Interviewer: The target is a PepSY domain-containing protein from Chlorobiales: MKEKPIVDLKEAAQKALDHFYHVSKDAGYQNVAIEEIEKSENGEFWNVTIGYDAPTTDSVYSLSATARRFKILKVDILTEEVVSMKIRTFG

The starting antibody Fv, with each chain numbered sequentially, is: VH: DVQLVESGGGLVQPGGSRKLSCAASGFTFSKYHMHWVRQAPEKGLEWVAYIIHKSGFSYYADTVKGRFTISRDNPKNTLFLQMTSLRSEDTAMYYCARSPSSYIDQRFRMDVWGAGTTVTVSS VL: DIQLTQSPASLAVSLGQRVTISCRASESLDSHIFSTFQWYQQKPGQPPKLLIYAIDNLESGVPARFSGSGSGTDFSLNIHPVEEDDIAMYFCQQGTLNKATFGGGTKLEIK

Predicted structure:
Amino acid sequence: MKEKPIVDLKEAAQKALDHFYHVSKDAGYQNVAIEEIEKSENGEFWNVTIGYDAPTTDSVYSLSATARRFKILKVDILTEEVVSMKIRTFG
Amino acid sequence: DVQLVESGGGLVQPGGSRKLSCAASGFTFSKYHMHWVRQAPEKGLEWVAYIIHKSGFSYYADTVKGRFTISRDNPKNTLFLQMTSLRSEDTAMYYCARSPSSYIDQRFRMDVWGAGTTVTVSS
Amino acid sequence: DIQLTQSPASLAVSLGQRVTISCRASESLDSHIFSTFQWYQQKPGQPPKLLIYAIDNLESGVPARFSGSGSGTDFSLNIHPVEEDDIAMYFCQQGTLNKATFGGGTKLEIK
């Protein structure tokens, strides 16, 4: 074993949040939270699931104006760079 | 050398509005999360809101959500708290404080505070 | 929201004694991977001053006679030996991902 990944789970979480905040700054999202963090099966990435409330425009009657959505971000364990951010779907 | 200075407090009637400012100096403002914390006379501390160091993302205590808006102007090293629909229970000394932005578990490590500015909500 | 209950509300001790201030959380902080816990000192007419961060880390410039400990729901600030400069209010604070709460405070006096 030559080197250990630095700042493992906490650093990956911070990198993922920073990336999400940057790309989403104008989207009107609220209640941003980390829902899940786990290492990828091959051990090369942290998979960080971020949940958030997104505004909706389908309410004609001023009902609840948000829906909960999720993104999954891959953070490279060695470089600590976010290599992708994708819509997470369940099922 | 690190300093935070609040201003904009004063007397206001119930239902009124007021905007507080916090001027920062002696450090790179854009590298820190910023908070407002209040303290009613001879009472404890209540965290009010904070705003992320470089984005517009902000979070609020339930007691102020929908009535207060935190914002920052990084080029001018200034933090703001816009208060509306003020109530008597909002009467307090309002402090601004900073926290490190580089570590997710230090968001509430408030290592520098201002001296505070008083808001009094009274008819 | 997580409520913090400090005890005692006030106490008076002799110089040189040991003081333990307790803070109890309404739910375990161990279930939050990003939870954090701080202690602050506040003297009359002054803003709070950070003493301890992340349960047991001494903030730079804070005397070594202060220490913190705890886990789960139970946290403590220890002062030994107590000095006259320690007359103050003490507040615990927890933070989860996006919200923080403070304890109600403990007043320390010297007999």

Designer: Every structure and every effect on binding described here comes from computation, not experiment.

Interviewer: The first variant is heavy I52Y, in CDR-H2. What happens?

Designer: Predicted affinity falls. Neither the starting design nor the variant has a reliable pose, so contacts cannot say why. The start remains the running best.

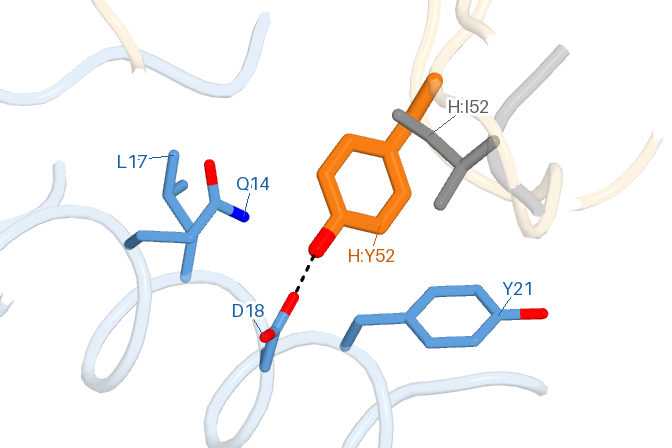
Heavy I52Y near target Q14, L17, D18 and Y21, with the old side chain gray, the new one orange and target residues blue. Throughout, dashed lines are the polar contacts of just the one model drawn; the text counts only contacts that most of the models share.

Interviewer: What about heavy S55A/Y59K/S101N/Y103L, across CDR-H2 and CDR-H3?

Designer: This lowers predicted affinity too. Two aromatic rings go, but the placement is still uncertain and no single replacement can be blamed.

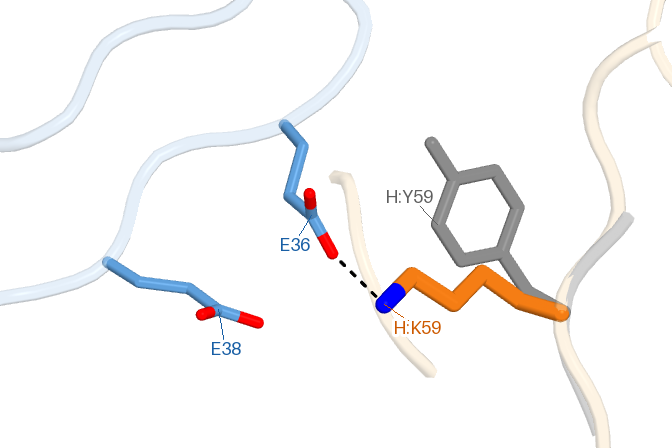
Heavy Y59K near target E36 and E38, with the old binder laid onto the new pose.

Interviewer: And heavy Y103G with light F34A, in CDR-L1?

Designer: Predicted affinity drops. Both replacements strip away a ring, but without a trustworthy pose I cannot point to a lost contact.

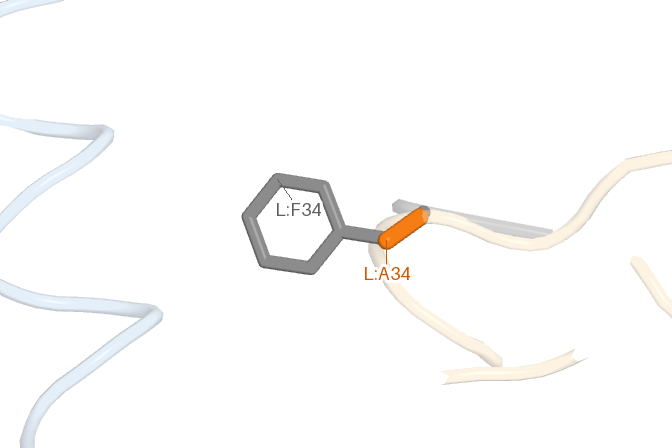
Light F34A, with the old binder laid onto the new pose and no target residue close enough to draw.

Interviewer: How does heavy S55T/F57S/Y103L/I104Y fare?

Designer: It falls below the start in predicted affinity. The docking remains unresolved, leaving the result unexplained.

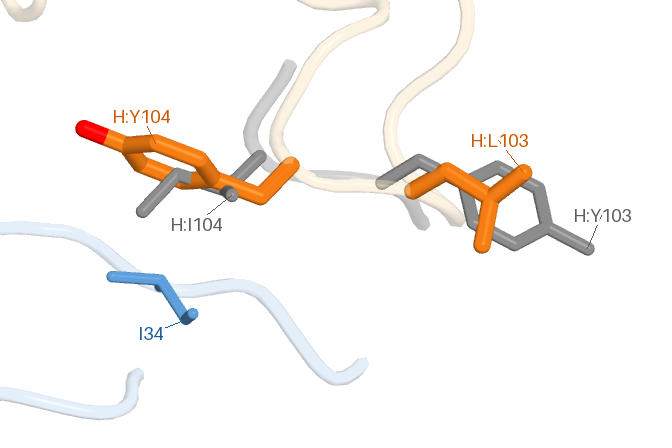
Heavy I104Y and Y103L near target I34, with the old binder laid onto the new pose.

Interviewer: What does light I33W do, in CDR-L1?

Designer: Predicted affinity rises, and a credible pose appears. The tryptophan lies against target L9, on a helix, and I34, E36 and I37, on a strand. Its broad ring probably covers this largely hydrophobic patch better than isoleucine can. This becomes the running best.

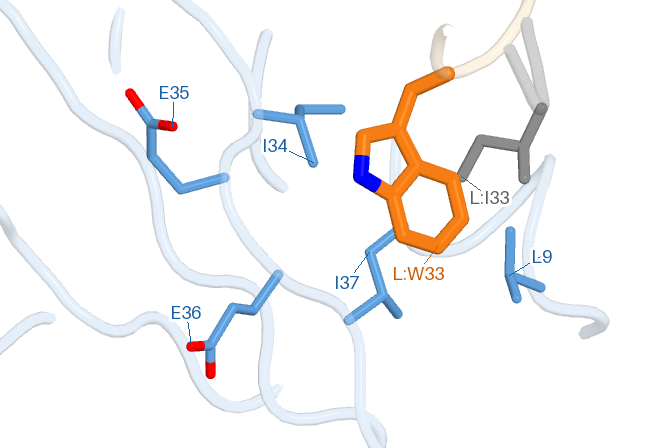
Light I33W with target L9, I34, E35, E36 and I37.

Interviewer: Next is heavy R107V, in CDR-H3.

Designer: Up goes predicted affinity, and the replacement is kept. Neither arginine nor valine makes a lasting target contact here. Elsewhere, heavy F57 gains contact with target F20, while heavy Y59 loses a hydrogen bond to the backbone of target V32. The effect may be indirect, perhaps through loop shape.

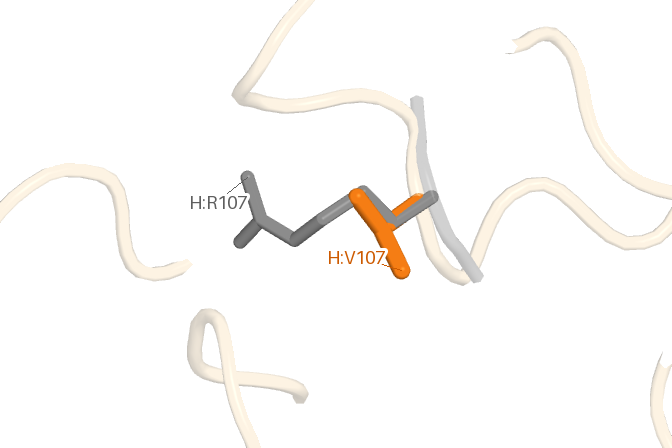
Heavy R107V, with no target residue close enough to draw.

Interviewer: What comes of heavy Y59F/S102D?

Designer: The pair raises predicted affinity and is carried forward. Heavy Y59 donates or accepts a hydrogen bond with target Y21 and rests on V32. Phenylalanine gives up that bond and rests on both, which suggests the ring matters more than the hydroxyl. Heavy position 102 only grazes target Q14, before and after. Light N98 also gains contact with target N31, and heavy F57 loses contact with target K25. The credit cannot be divided between the replacements.

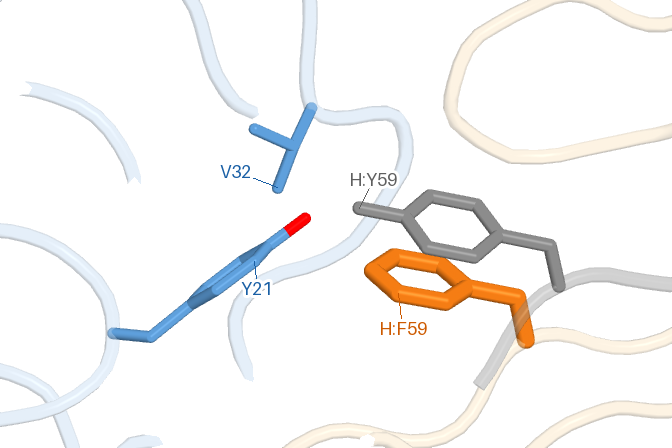
Heavy Y59F with target Y21 and V32.

Interviewer: And heavy I52T/S55T/I104P/F108N?

Designer: Predicted affinity climbs, making this the running best. Heavy T52 keeps the isoleucine's contact with target Y21, position 55 still just brushes target K25, and position 108 has no stable contact either way. Heavy P104 stays against target K10, A13, Q14 and L17, but gives up contact with I34 and a backbone hydrogen bond to Q14. Proline may stiffen CDR-H3 against that helix, though no variant isolates it.

Elsewhere, heavy H53 gains a hydrogen bond to target D18, and heavy Y103 meets target K10 as light F34 leaves it. Heavy F57 trades target F20 for K25.

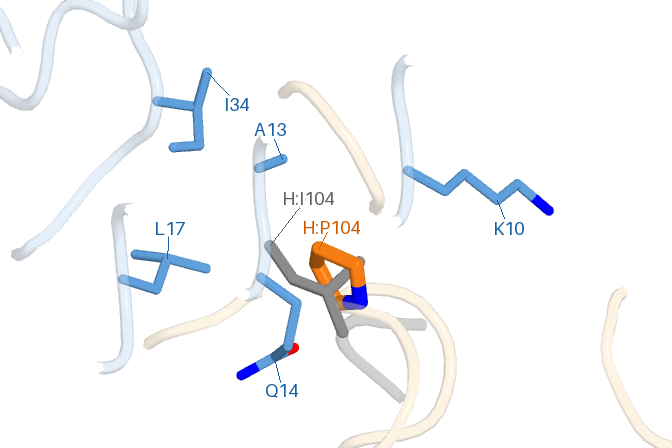
Heavy I104P with target K10, A13, Q14, L17 and I34.

Interviewer: What about heavy F57L, in CDR-H2?

Designer: Predicted affinity falls sharply, and the pose becomes unreliable. The phenylalanine nestles among target Y21, S24, K25, Y29 and V32, where a helix gives way to a loop. Leucine is hydrophobic too, but presumably lacks the flat reach to span that site.

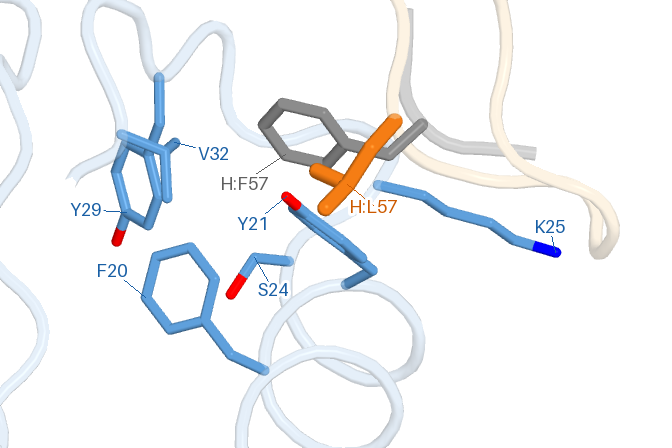
Heavy F57L with target F20, Y21, S24, K25, Y29 and V32, the variant laid onto the earlier design's pose.

Interviewer: And light L29I, in CDR-L1?

Designer: Predicted affinity hardly moves. Neither isomer holds a contact with the target, which fits so neutral a result. The running best keeps leucine.

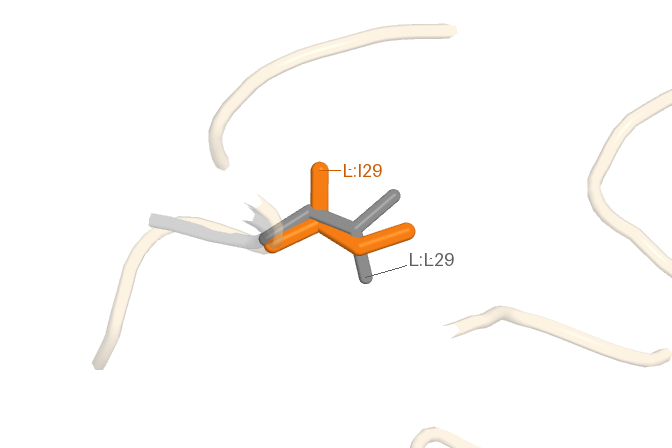
Light L29I, with no target residue close enough to draw.

Interviewer: What does heavy F57V give?

Designer: A large fall in predicted affinity. Of the phenylalanine's partners, valine retains only target Y21, and light N98 loses its packing against target V32. As with leucine, a smaller aliphatic side chain seems unable to fill the site.

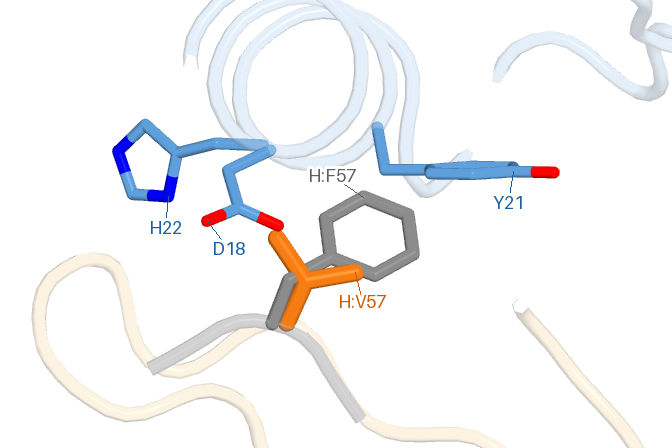
Heavy F57V with target D18, Y21 and H22, the old binder laid onto the new pose.

Interviewer: How about heavy F59L?

Designer: Predicted affinity plunges, and no dependable pose remains. Heavy F59 lies across target Y21 and V32. Both tyrosine and phenylalanine support a pose from this position, so an aromatic face is probably what is needed.

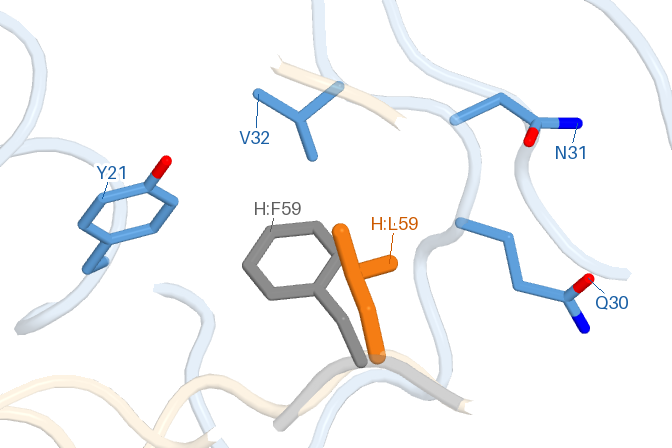
Heavy F59L with target Y21, Q30, N31 and V32, the variant laid onto the earlier design's pose.

Interviewer: Then comes heavy T55D/F57Y/F59Y/S101D.

Designer: Predicted affinity drops steeply, and the placement turns uncertain. Hydroxyls are added to both rings around target Y21, and negative charges to positions that only skim target K25 and Q14. Burying polar groups could be costly, but heavy Y59 is compatible with earlier poses, and the culprit cannot be singled out.

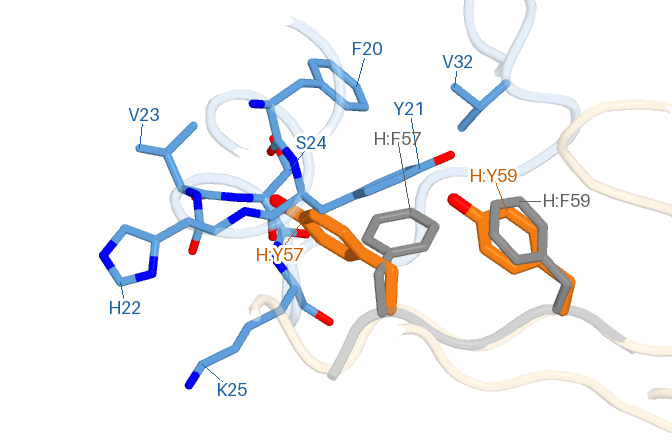
Heavy F57Y and F59Y with target F20 through K25 and V32, the variant laid onto the earlier design's pose.

Interviewer: What happens with heavy H53Y, in CDR-H2?

Designer: Predicted affinity stays about level. Tyrosine hydrogen-bonds to target D18, as histidine does, and adds some packing against it. Either donor seems to serve this carboxylate, and histidine stays.

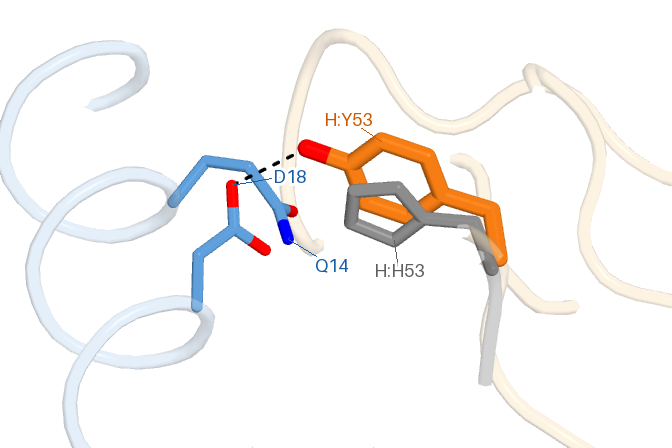
Heavy H53Y with target Q14 and D18.

Interviewer: And heavy Y50F/F57W with light F34Y/L97A?

Designer: Predicted affinity is far lower, with no convincing pose. In the running best, light F34 covers target L9, A13, I34 and I37, while light L97, in CDR-L3, meets target L17 and A33. A hydroxyl may suit the first patch poorly, and alanine may leave a gap at the second. Tryptophan could crowd the site of heavy F57, and heavy Y50, at the edge of target Y21, loses its hydroxyl. Any of these might contribute.

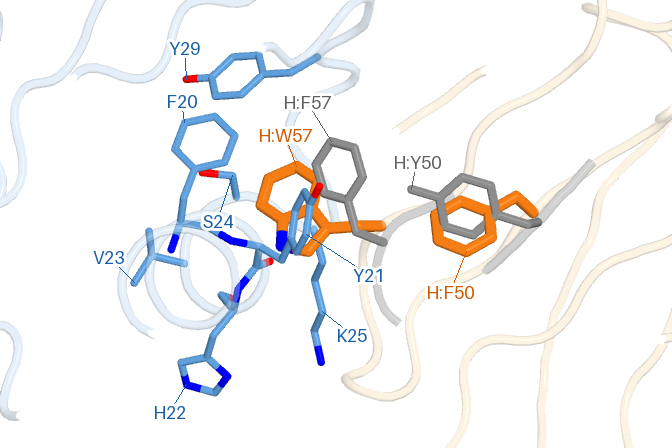
Heavy F57W and Y50F with target F20 through K25 and Y29, the variant laid onto the earlier design's pose.

Interviewer: What about heavy Y50G, in CDR-H2?

Designer: Predicted affinity falls a long way. The tyrosine's light touch on target Y21 disappears, and heavy P104 loses contact with target A13. That seems too little to explain the drop. The ring may brace neighboring loops, or glycine may loosen the backbone.

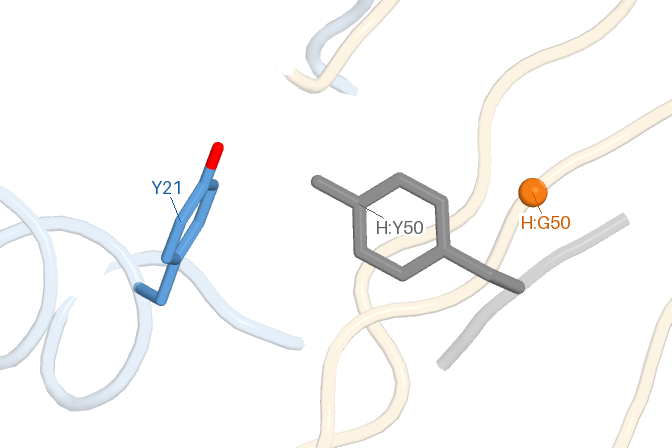
Heavy Y50G with target Y21.

Interviewer: Which design is best overall?

Designer: The one carrying light I33W and heavy I52T/S55T/Y59F/S102D/I104P/R107V/F108N. Its predicted affinity is far above the start's, and its interface is modelled with confidence: VH: DVQLVESGGGLVQPGGSRKLSCAASGFTFSKYHMHWVRQAPEKGLEWVAYITHKTGFSFYADTVKGRFTISRDNPKNTLFLQMTSLRSEDTAMYYCARSPSDYPDQVNRMDVWGAGTTVTVSS VL: DIQLTQSPASLAVSLGQRVTISCRASESLDSHWFSTFQWYQQKPGQPPKLLIYAIDNLESGVPARFSGSGSGTDFSLNIHPVEEDDIAMYFCQQGTLNKATFGGGTKLEIK

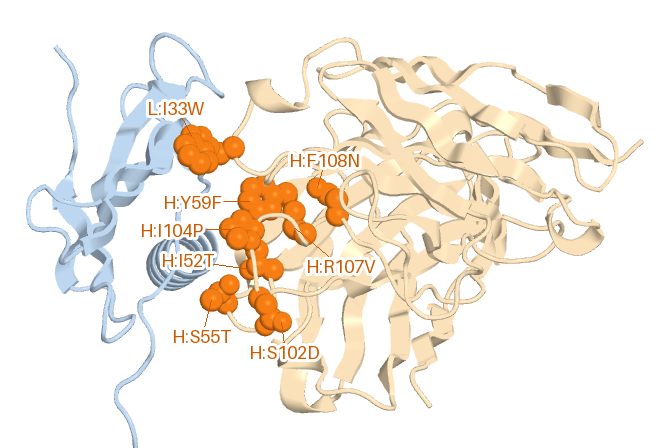
The final complex, with the target pale blue, the binder pale orange and side chains that differ from the start as orange spheres.

Interviewer: So what does this target want from a binder?

Designer: The predictions favor aromatic rings on two patches. Light W33 and F34 cover the hydrophobic surface around target L9, I34 and I37. Heavy F57 and F59 lie against target Y21 and V32, with heavy T52 also touching Y21.

Between them, compact heavy P104 sits on the helix from target K10 to L17, heavy Y103 meets target K10 and E11, and hydrophobic light L97 contacts target L17 and A33. Polar partners complete the modelled interface: heavy D105 forms a salt bridge with target K10, and a donor at heavy 53, histidine or tyrosine, engages target D18. Framework residue heavy K65 hydrogen-bonds to target Q30, and light N98 to the backbone of target V32. Several of these are never varied alone, so their individual worth is uncertain.

The predictions argue against small aliphatic side chains in place of heavy F57 or F59, and against glycine at heavy 50. They also favor valine over arginine at heavy 107, so a position with little direct contact can still matter.